# Substitutions in an antibody Fv against a Bifidobacteriaceae protein

The target is a polymerase nucleotidyl transferase domain-containing protein from Bifidobacteriaceae.

Target sequence: MANNIASSNSLAIGASELTPIAVKNLCEKTARKLGVDELYLFGSVARNAANRDSDVDFIYKIRNDPNPQSPQSAIEEARKKQELRLALSECLGRKVDLVNKDYVTKPLCDGGDAELQRKAFITAINKQPIYKII

Starting Fv, with VH and VL each numbered sequentially: VH: QVQLQESGPGLVKPSETLSLTCTVSGFLVSDYLWHWVRQAPGKGLEWLGVILPDRDTGYNTPFTSRLTISVDTSKNQFSLKLSSVTAADTAVYYCARILASAFDHWGQGTLVTVSS VL: EIVLTQSPDFQSVTPKEKVTITCRASQSVGAFLHWYQQKPDQSPKLLIKHADDLESGIPSRFSGSGSGTDFTLTINSLEAEDAATYYCQQSNSLPYTFGQGTKLEIK

The two are predicted to dock like this:
């Protein structure tokens, strides 16, 4: 429950109360207002294995897909991700990690280290529970 | 409690660089999105730019060639440099934080006058 | 760039009256529209976020509505301390933009 000097605006929810249903109740309205079309919970919370220090992990998709024709679309995408991460962290009083759904669903290409890491991530999430929040 | 405080010279000569620092207390500067906004005397608010936690920046179009926003994590500060200033850059400069897309915290503002 | 146009630019109002300020966006901003109050020589203060969410600590006489392109800030029983300039601001896309402001004075 400790309040971090530089990072906490709210009380952290306790580990036993950090369930997929609680996450949905705390986060859904805020996520929808930020333009989220799809939001999925995965990781330790989705497995009911969260502890006091667990991050909350989401896969997200934001409405109004950016047009990739301009350099500004990269900063817009990054801005939207960071604003969503911070807003959900505020709702939960916990660190939040976000993965864009496009990272999971885009076609695989010939491998470098980044593609190998992406393939391993996809394999790992396919072996665990995923809860649809939105 | 989050507090933001702008500091820097209040008078800058034309063609020189305007340099301001925002000191952040209550939160780590590395964790949030930080913005600069200005307001010319008697005028409305103008957004200048943003710096993200990964240090990527986005600048308003008129400023892309003159504006630099940066972070100093050791001092918990972020900064603005605006080069080649003219009288049109005279304004109150605000640093601000965004949470959930809205500016929830603003510095007190500092007037910078560009005058020969 | 998204242009926000407020109406009216200026209004002189009697205490206890209902005040309505509008903000029109040149293209849809969804619910990414926020309202700020600025008193003379002060920083802006957030009132309403995401069109209709009242910020913590803001009196309940303030409310917001709208989505897309047309938004409204309402003060349901004006108090003397509400004399200020009010700005709308969109965060749908960069660059972030503000309306030109609406100045309220008390009669």
């Amino acid at each position: 429950m400790a309040n971090n000097i530089a990072s906490s605006n709210s009380l952290a929810i306790g580990a036993s109360e950090l369930t997929p249903i609680a996450v949905k109740n705390l986060c859904e309205k805020t996520a929808r207002k930020l333009g989220v079309d799809e939001l999925y919970l995965f990781g330790s919370v989705a497995r009911n294995a969260a502890n006091r220090d667990s991050d909350v992990d989401f896969i997200y998709k934001i409405r109004n897909d950016p047009n990739p024709q301009s350099p500004q679309s990269a900063i817009e995408e990054a801005r939207k991700k960071q604003e969503l991460r911070l807003a959900l962290s505020e709702c939960l009083g916990r660190k939040v990690d976000l993965v864009n759904k496009d990272y999971v669903t885009k076609p695989l290409c010939d491998g470098g280290d980044a593609e190998l890491q992406r393939k391993a991530f996809i394999t790992a999430i396919n072996k665990q529970p995923i809860y649809k929040i939105i | 409690q989050v507090q933001l405080q702008e500091s820097g010279p209040g008078l800058v000569k034309p063609s020189e660089t305007l340099s301001l620092t925002c000191t952040v207390s209550g939160f780590l500067v590395s964790d949030y999105l930080w913005h600069w906004v200005r307001q010319a005397p008697g005028k409305g608010l103008e957004w200048l730019g943003v710096i993200l936690p990964d240090r990527d920046t986005g600048y308003n179009t008129p400023f892309t060639s003159r504006l630099t926003i940066s972070v100093d994590t050791s001092k918990n500060q972020f900064s603005l440099k605006l080069s080649s200033v003219t009288a049109a850059d005279t304004a109150v400069y605000y640093c601000a934080r965004i949470l959930a897309s809205a500016f929830d915290h603003w510095g007190q503002g500092t007037l910078v006058t560009v005058s020969s | 760039e998204i242009v926000l146009t407020q109406s009216p630019d200026f209004q002189s109002v009697t205490p206890k009256e209902k005040v309505t300020i509008t903000c029109r966006a040149s293209q849809s901003v969804g619910a990414f529209l926020h309202w700020y109050q600025q008193k003379p020589d002060q920083s802006p203060k957030l009132l309403i976020k995401h069109a209709d969410d009242l910020e913590s600590g803001i009196p309940s006489r303030f409310s917001g509505s709208g989505s897309g392109t047309d938004f409204t800030l309402t003060i349901n029983s004006l108090e003397a301390e509400d004399a200020a300039t009010y700005y709308c601001q969109q965060s749908n896309s960069l660059p972030y933009t503000f309306g030109q402001g609406t100045k309220l004075e008390i009669k």

Every structure and change in binding described here is computed, not measured.

## Tryptophan in place of VL Tyr96

Problem: Should the mutant with tryptophan in place of VL Tyr96 be considered a downgrade from the starting design?

Solution: Yes, a predicted downgrade. This CDR-L3 tyrosine hydrogen-bonds to target Arg79 and Glu83. Tryptophan lies against both but bonds to neither, although VH Ser101 gains a backbone hydrogen bond with Glu83. The larger ring may be too bulky here. The starting design remains the parent, the best so far, on which each mutant is built.

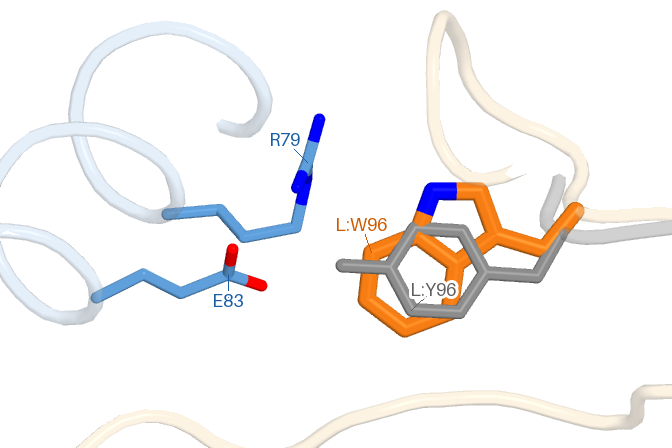
Tryptophan (orange) in place of VL Tyr96 (gray), with target Arg79 and Glu83 (blue). In every panel, a dashed line is a polar contact in that particular model; some don't hold up in repeat predictions, and the text doesn't count them.

## Glutamate in place of VH Leu52

Problem: How does glutamate in place of VH Leu52 look for binding?

Solution: Very poor; predicted binding deteriorates sharply. This CDR-H2 leucine rests on target Ile75, Ala78 and Arg79. The mutant cannot be placed reliably, so its contacts are unknown, but burying a charge against that largely nonpolar patch is probably costly.

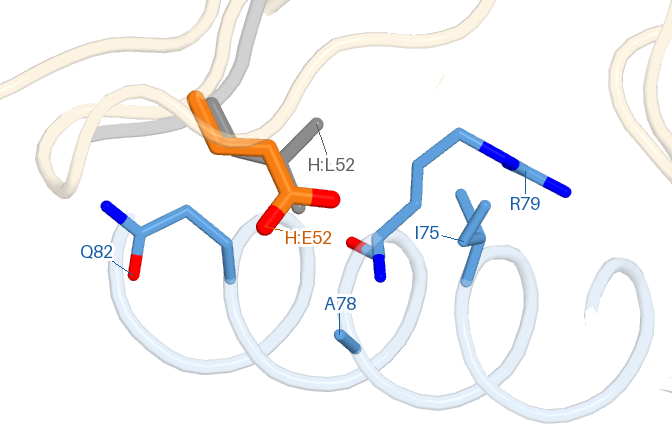
Glutamate in place of VH Leu52, with target Ile75, Ala78, Arg79 and Gln82.

## Glutamine in place of VL Ser91

Problem: Does glutamine in place of VL Ser91 compromise binding relative to the parent?

Solution: No, it roughly matches the parent in the prediction. The CDR-L3 serine only grazes target Arg79, whereas glutamine hydrogen-bonds to target Glu83. However, VH Ile98 and Leu99 lose their packing against target Glu83 and Leu86, respectively, which may cancel the gain. Serine stays.

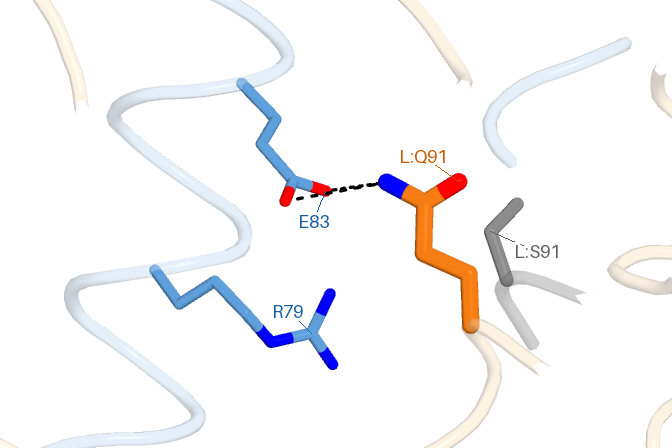
Glutamine in place of VL Ser91, with target Arg79 and Glu83.

## Proline in place of VH Asp31, valine in place of VH Leu33

Problem: Is the mutant with proline in place of VH Asp31 and valine in place of VH Leu33 a downgrade?

Solution: Yes, a large predicted downgrade. In the parent's CDR-H1, Asp31 brushes target Arg85 and Leu86, while Leu33 sits against target Arg79 and Gln82. The mutant has no trustworthy modelled position. Proline might distort the loop, or valine might be too short, but their effects cannot be separated.

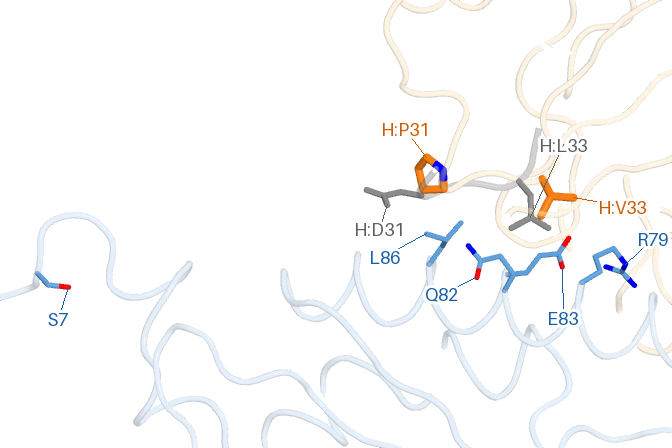
Proline and valine in place of VH Asp31 and Leu33, with target Ser7, Arg79, Gln82, Glu83 and Leu86.

## Leucine in place of VH Ile98

Problem: How does binding look with leucine in place of VH Ile98?

Solution: Poor; modelled binding deteriorates. Both side chains press against target Glu83 from CDR-H3, so the contacts do not explain the loss.

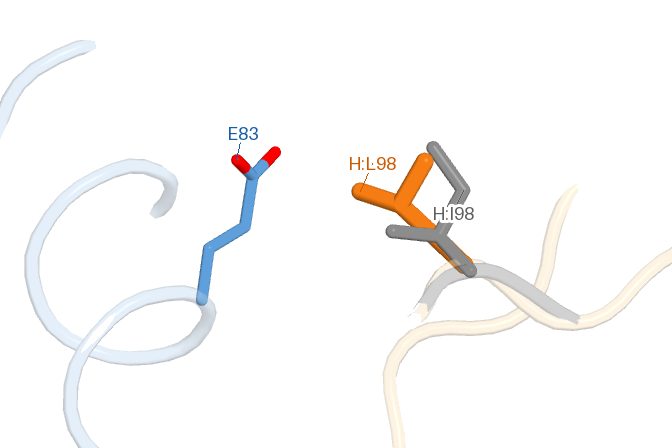
Leucine in place of VH Ile98, with target Glu83.

## Glutamine in place of VH Asp56, leucine in place of VL Tyr96

Problem: Do glutamine in place of VH Asp56 and leucine in place of VL Tyr96 together compromise binding?

Solution: No, they are a predicted improvement, and this mutant becomes the parent. In CDR-H2, aspartate skims target Ile75, and glutamine skims both Ile75 and Ala78. Leucine gives up the tyrosine's hydrogen bonds and only grazes target Arg79.

The Fv also shifts. VL Asn92 gains a backbone hydrogen bond with target Lys80, while VH Leu99 loses its packing against target Leu86 and VH Ser101 its bond to target Glu83. A smaller residue at VL 96 may allow a better seating, but neither substitution can be credited alone.

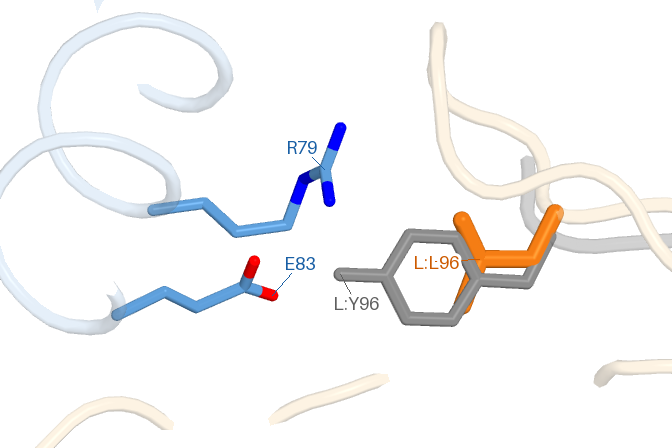
Leucine in place of VL Tyr96, with target Arg79 and Glu83.

## Serine in place of VH Pro53

Problem: Should we count serine in place of VH Pro53 as a downgrade?

Solution: No, it is computed to be essentially a lateral move, and proline stays. This CDR-H2 proline leans on target Gln82, whereas serine hydrogen-bonds to it. VH Leu52 and Asp54 also gain contacts with Gln82, and VH Gln56 with target Ile75. The new bonds may only repay the cost of displacing water.

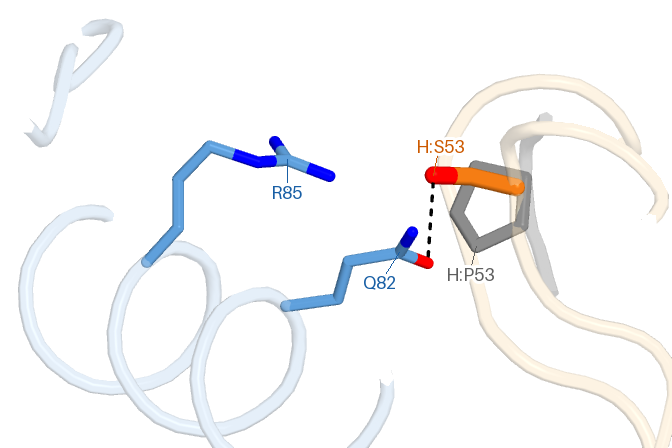
Serine in place of VH Pro53, with target Gln82 and Arg85.

## Alanine in place of VH Gly58

Problem: How does alanine in place of VH Gly58 look for binding?

Solution: Unremarkable, with predicted binding about the same. Either residue at this CDR-H2 position hardly reaches target Ile75. VH Gln56 settles against Ile75 and VH Leu99 against target Leu86, to no clear benefit. Glycine stays.

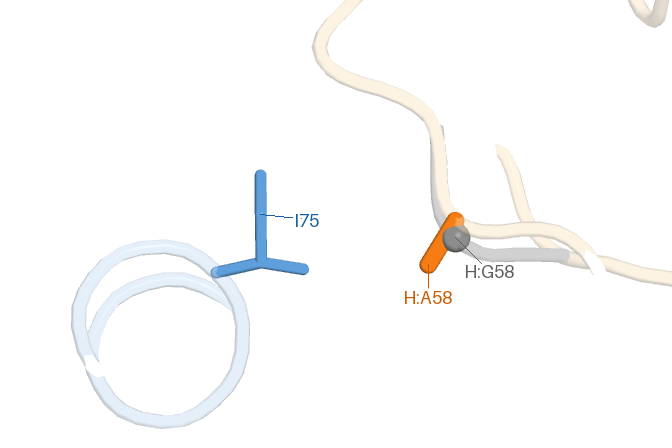
Alanine in place of VH Gly58, with target Ile75.

## Serine in place of VH Ile98

Problem: Does serine in place of VH Ile98 compromise binding relative to the parent?

Solution: No, it improves predicted binding and is carried forward. Isoleucine puts hydrocarbon against the charged target Glu83, whereas serine offers a hydrogen bond. VH Ala100 and Ser101 add backbone bonds to the same glutamate, and VH Leu99 regains target Leu86, though VH Leu33 loses its packing against target Arg79. A small polar residue probably lets CDR-H3 close around the carboxylate in a way that neither isoleucine nor leucine allows.

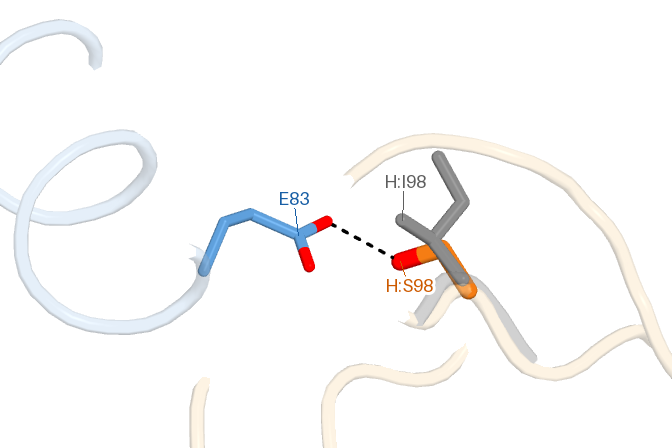
Serine in place of VH Ile98, with target Glu83.

## Proline in place of VH Gly26

Problem: Is the mutant with proline in place of VH Gly26 a step down from the parent?

Solution: No, the prediction is a sideways step, and glycine stays. This CDR-H1 glycine has no consistent contact with the target, and proline merely brushes target Met1. The position seems too peripheral to matter much.

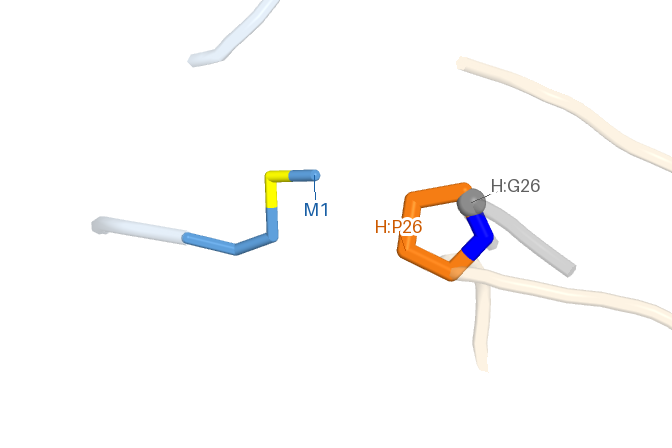
Proline in place of VH Gly26, with target Met1.

## Leucine in place of VL Phe32

Problem: How does leucine in place of VL Phe32 look for binding?

Solution: Promising: modelled binding improves, and this mutant becomes the parent. The CDR-L1 phenylalanine covers target Leu34 and Gly35. Leucine keeps only Leu34, but VL Ala31 and His50 now pack against target Lys33, with His50 adding a backbone hydrogen bond. The smaller hydrophobic side chain may let its neighbours draw closer.

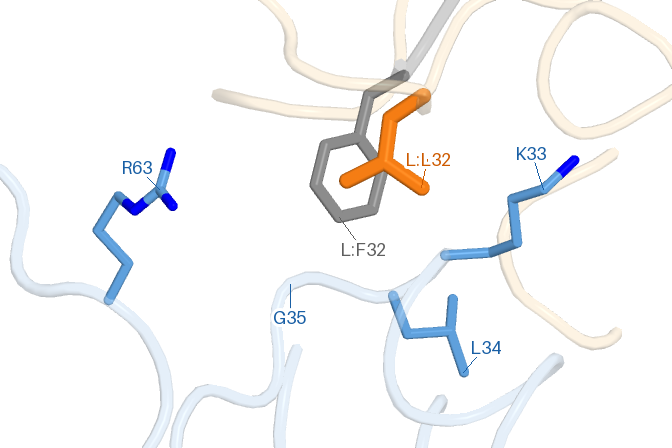
Leucine in place of VL Phe32, with target Lys33, Leu34, Gly35 and Arg63.

## Asparagine in place of VL Leu94

Problem: Does asparagine in place of VL Leu94 compromise binding?

Solution: No, it is expected to roughly match the parent, and leucine stays. This CDR-L3 leucine lies across target Ile75, Glu76 and Arg79, with a backbone hydrogen bond to Glu76. Asparagine keeps the Glu76 contacts and trades the other packing for a hydrogen bond to Arg79, against which VH Leu33 rests again. The exchange appears even.

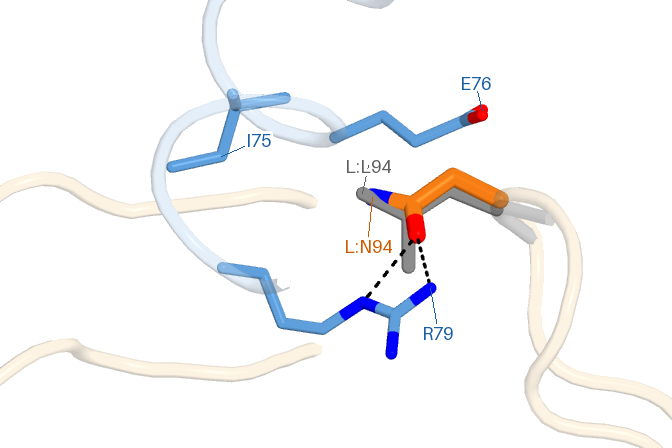
Asparagine in place of VL Leu94, with target Ile75, Glu76 and Arg79 and the parent overlaid on the mutant's pose.

## Asparagine in place of VL Ser93

Problem: Should asparagine in place of VL Ser93 be considered a downgrade?

Solution: No, it is a lateral move in the prediction. Both residues make only glancing contact from CDR-L3 with target Glu76 and Arg79, and serine stays.

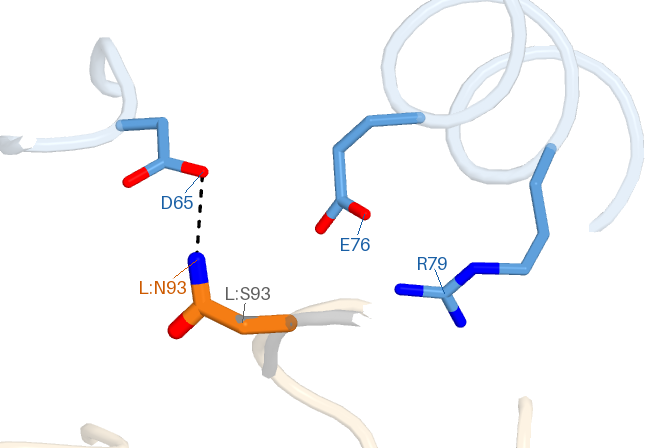
Asparagine in place of VL Ser93, with target Asp65, Glu76 and Arg79 and the parent overlaid on the mutant's pose.

## Proline in place of VH Tyr32

Problem: How does binding look with proline in place of VH Tyr32?

Solution: Poor; computed binding deteriorates. The CDR-H1 tyrosine rests on target Leu86, which proline scarcely reaches. VH Asp31 gains a backbone hydrogen bond with target Gln82, and VH Leu33 regains target Arg79, but these apparently cannot make up for the lost ring or the constrained backbone.

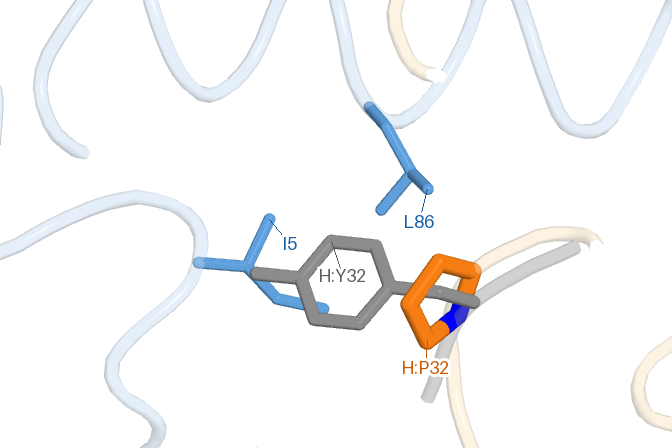
Proline in place of VH Tyr32, with target Ile5 and Leu86 and the parent overlaid on the mutant's pose.

## Glutamate in place of VL Asp52

Problem: Does glutamate in place of VL Asp52 compromise binding relative to the parent?

Solution: No, predicted binding is about equal, and aspartate stays. The CDR-L2 aspartate forms a salt bridge with target Lys33, which the longer glutamate only skims. Neighbouring VL Asp53 also pairs with that lysine, perhaps making the lost bridge dispensable.

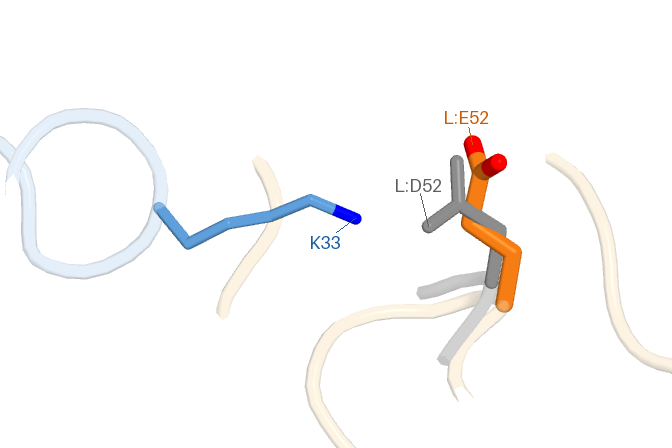
Glutamate in place of VL Asp52, with target Lys33.

## The resulting design

The best design carries glutamine in place of VH Asp56, serine in place of VH Ile98, and leucines in place of VL Phe32 and Tyr96. It is predicted to bind far better than the start, and its interface is modelled with confidence.

Final sequence: VH: QVQLQESGPGLVKPSETLSLTCTVSGFLVSDYLWHWVRQAPGKGLEWLGVILPDRQTGYNTPFTSRLTISVDTSKNQFSLKLSSVTAADTAVYYCARSLASAFDHWGQGTLVTVSS VL: EIVLTQSPDFQSVTPKEKVTITCRASQSVGALLHWYQQKPDQSPKLLIKHADDLESGIPSRFSGSGSGTDFTLTINSLEAEDAATYYCQQSNSLPLTFGQGTKLEIK

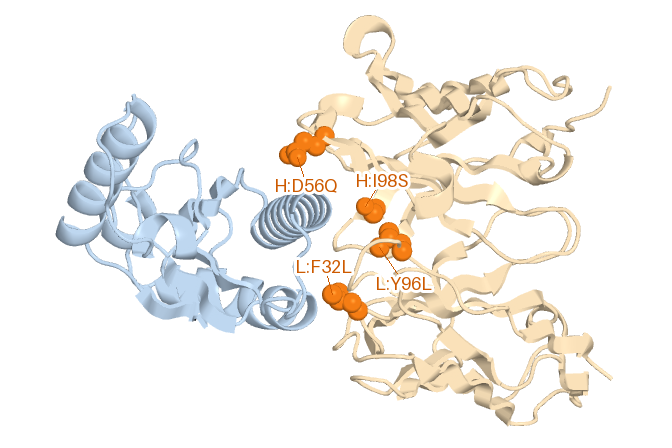
The final complex, with the target pale blue, the Fv pale orange and the substituted side chains as orange spheres.

## What this target wants

The predictions favor hydrogen-bond donors around target Glu83: a small polar side chain at VH 98, supported by the backbone of VH Ala100 and Ser101. Along the same helical stretch they favor nonpolar packing, with VH Leu52 on target Ile75, Ala78 and Arg79, VH Leu33 on target Gln82, and VH Tyr32 and Leu99 on target Leu86. VH 53 and VL 94 accept either packing or hydrogen bonding.

Around target Lys33 and Leu34, they favor leucine over phenylalanine at VL 32, with VL His50 and the acidic VL Asp52 and Asp53 engaging the lysine. Leucine at VL 96 and glutamine at VH 56 are favored as a pair.

The predictions argue against glutamate at VH 52, tryptophan at VL 96, leucine or isoleucine at VH 98, proline at VH 32, and proline at VH 31 combined with valine at VH 33. An added hydrogen bond does not by itself ensure better predicted binding: each improvement here includes a smaller side chain and brings new contacts elsewhere in the interface.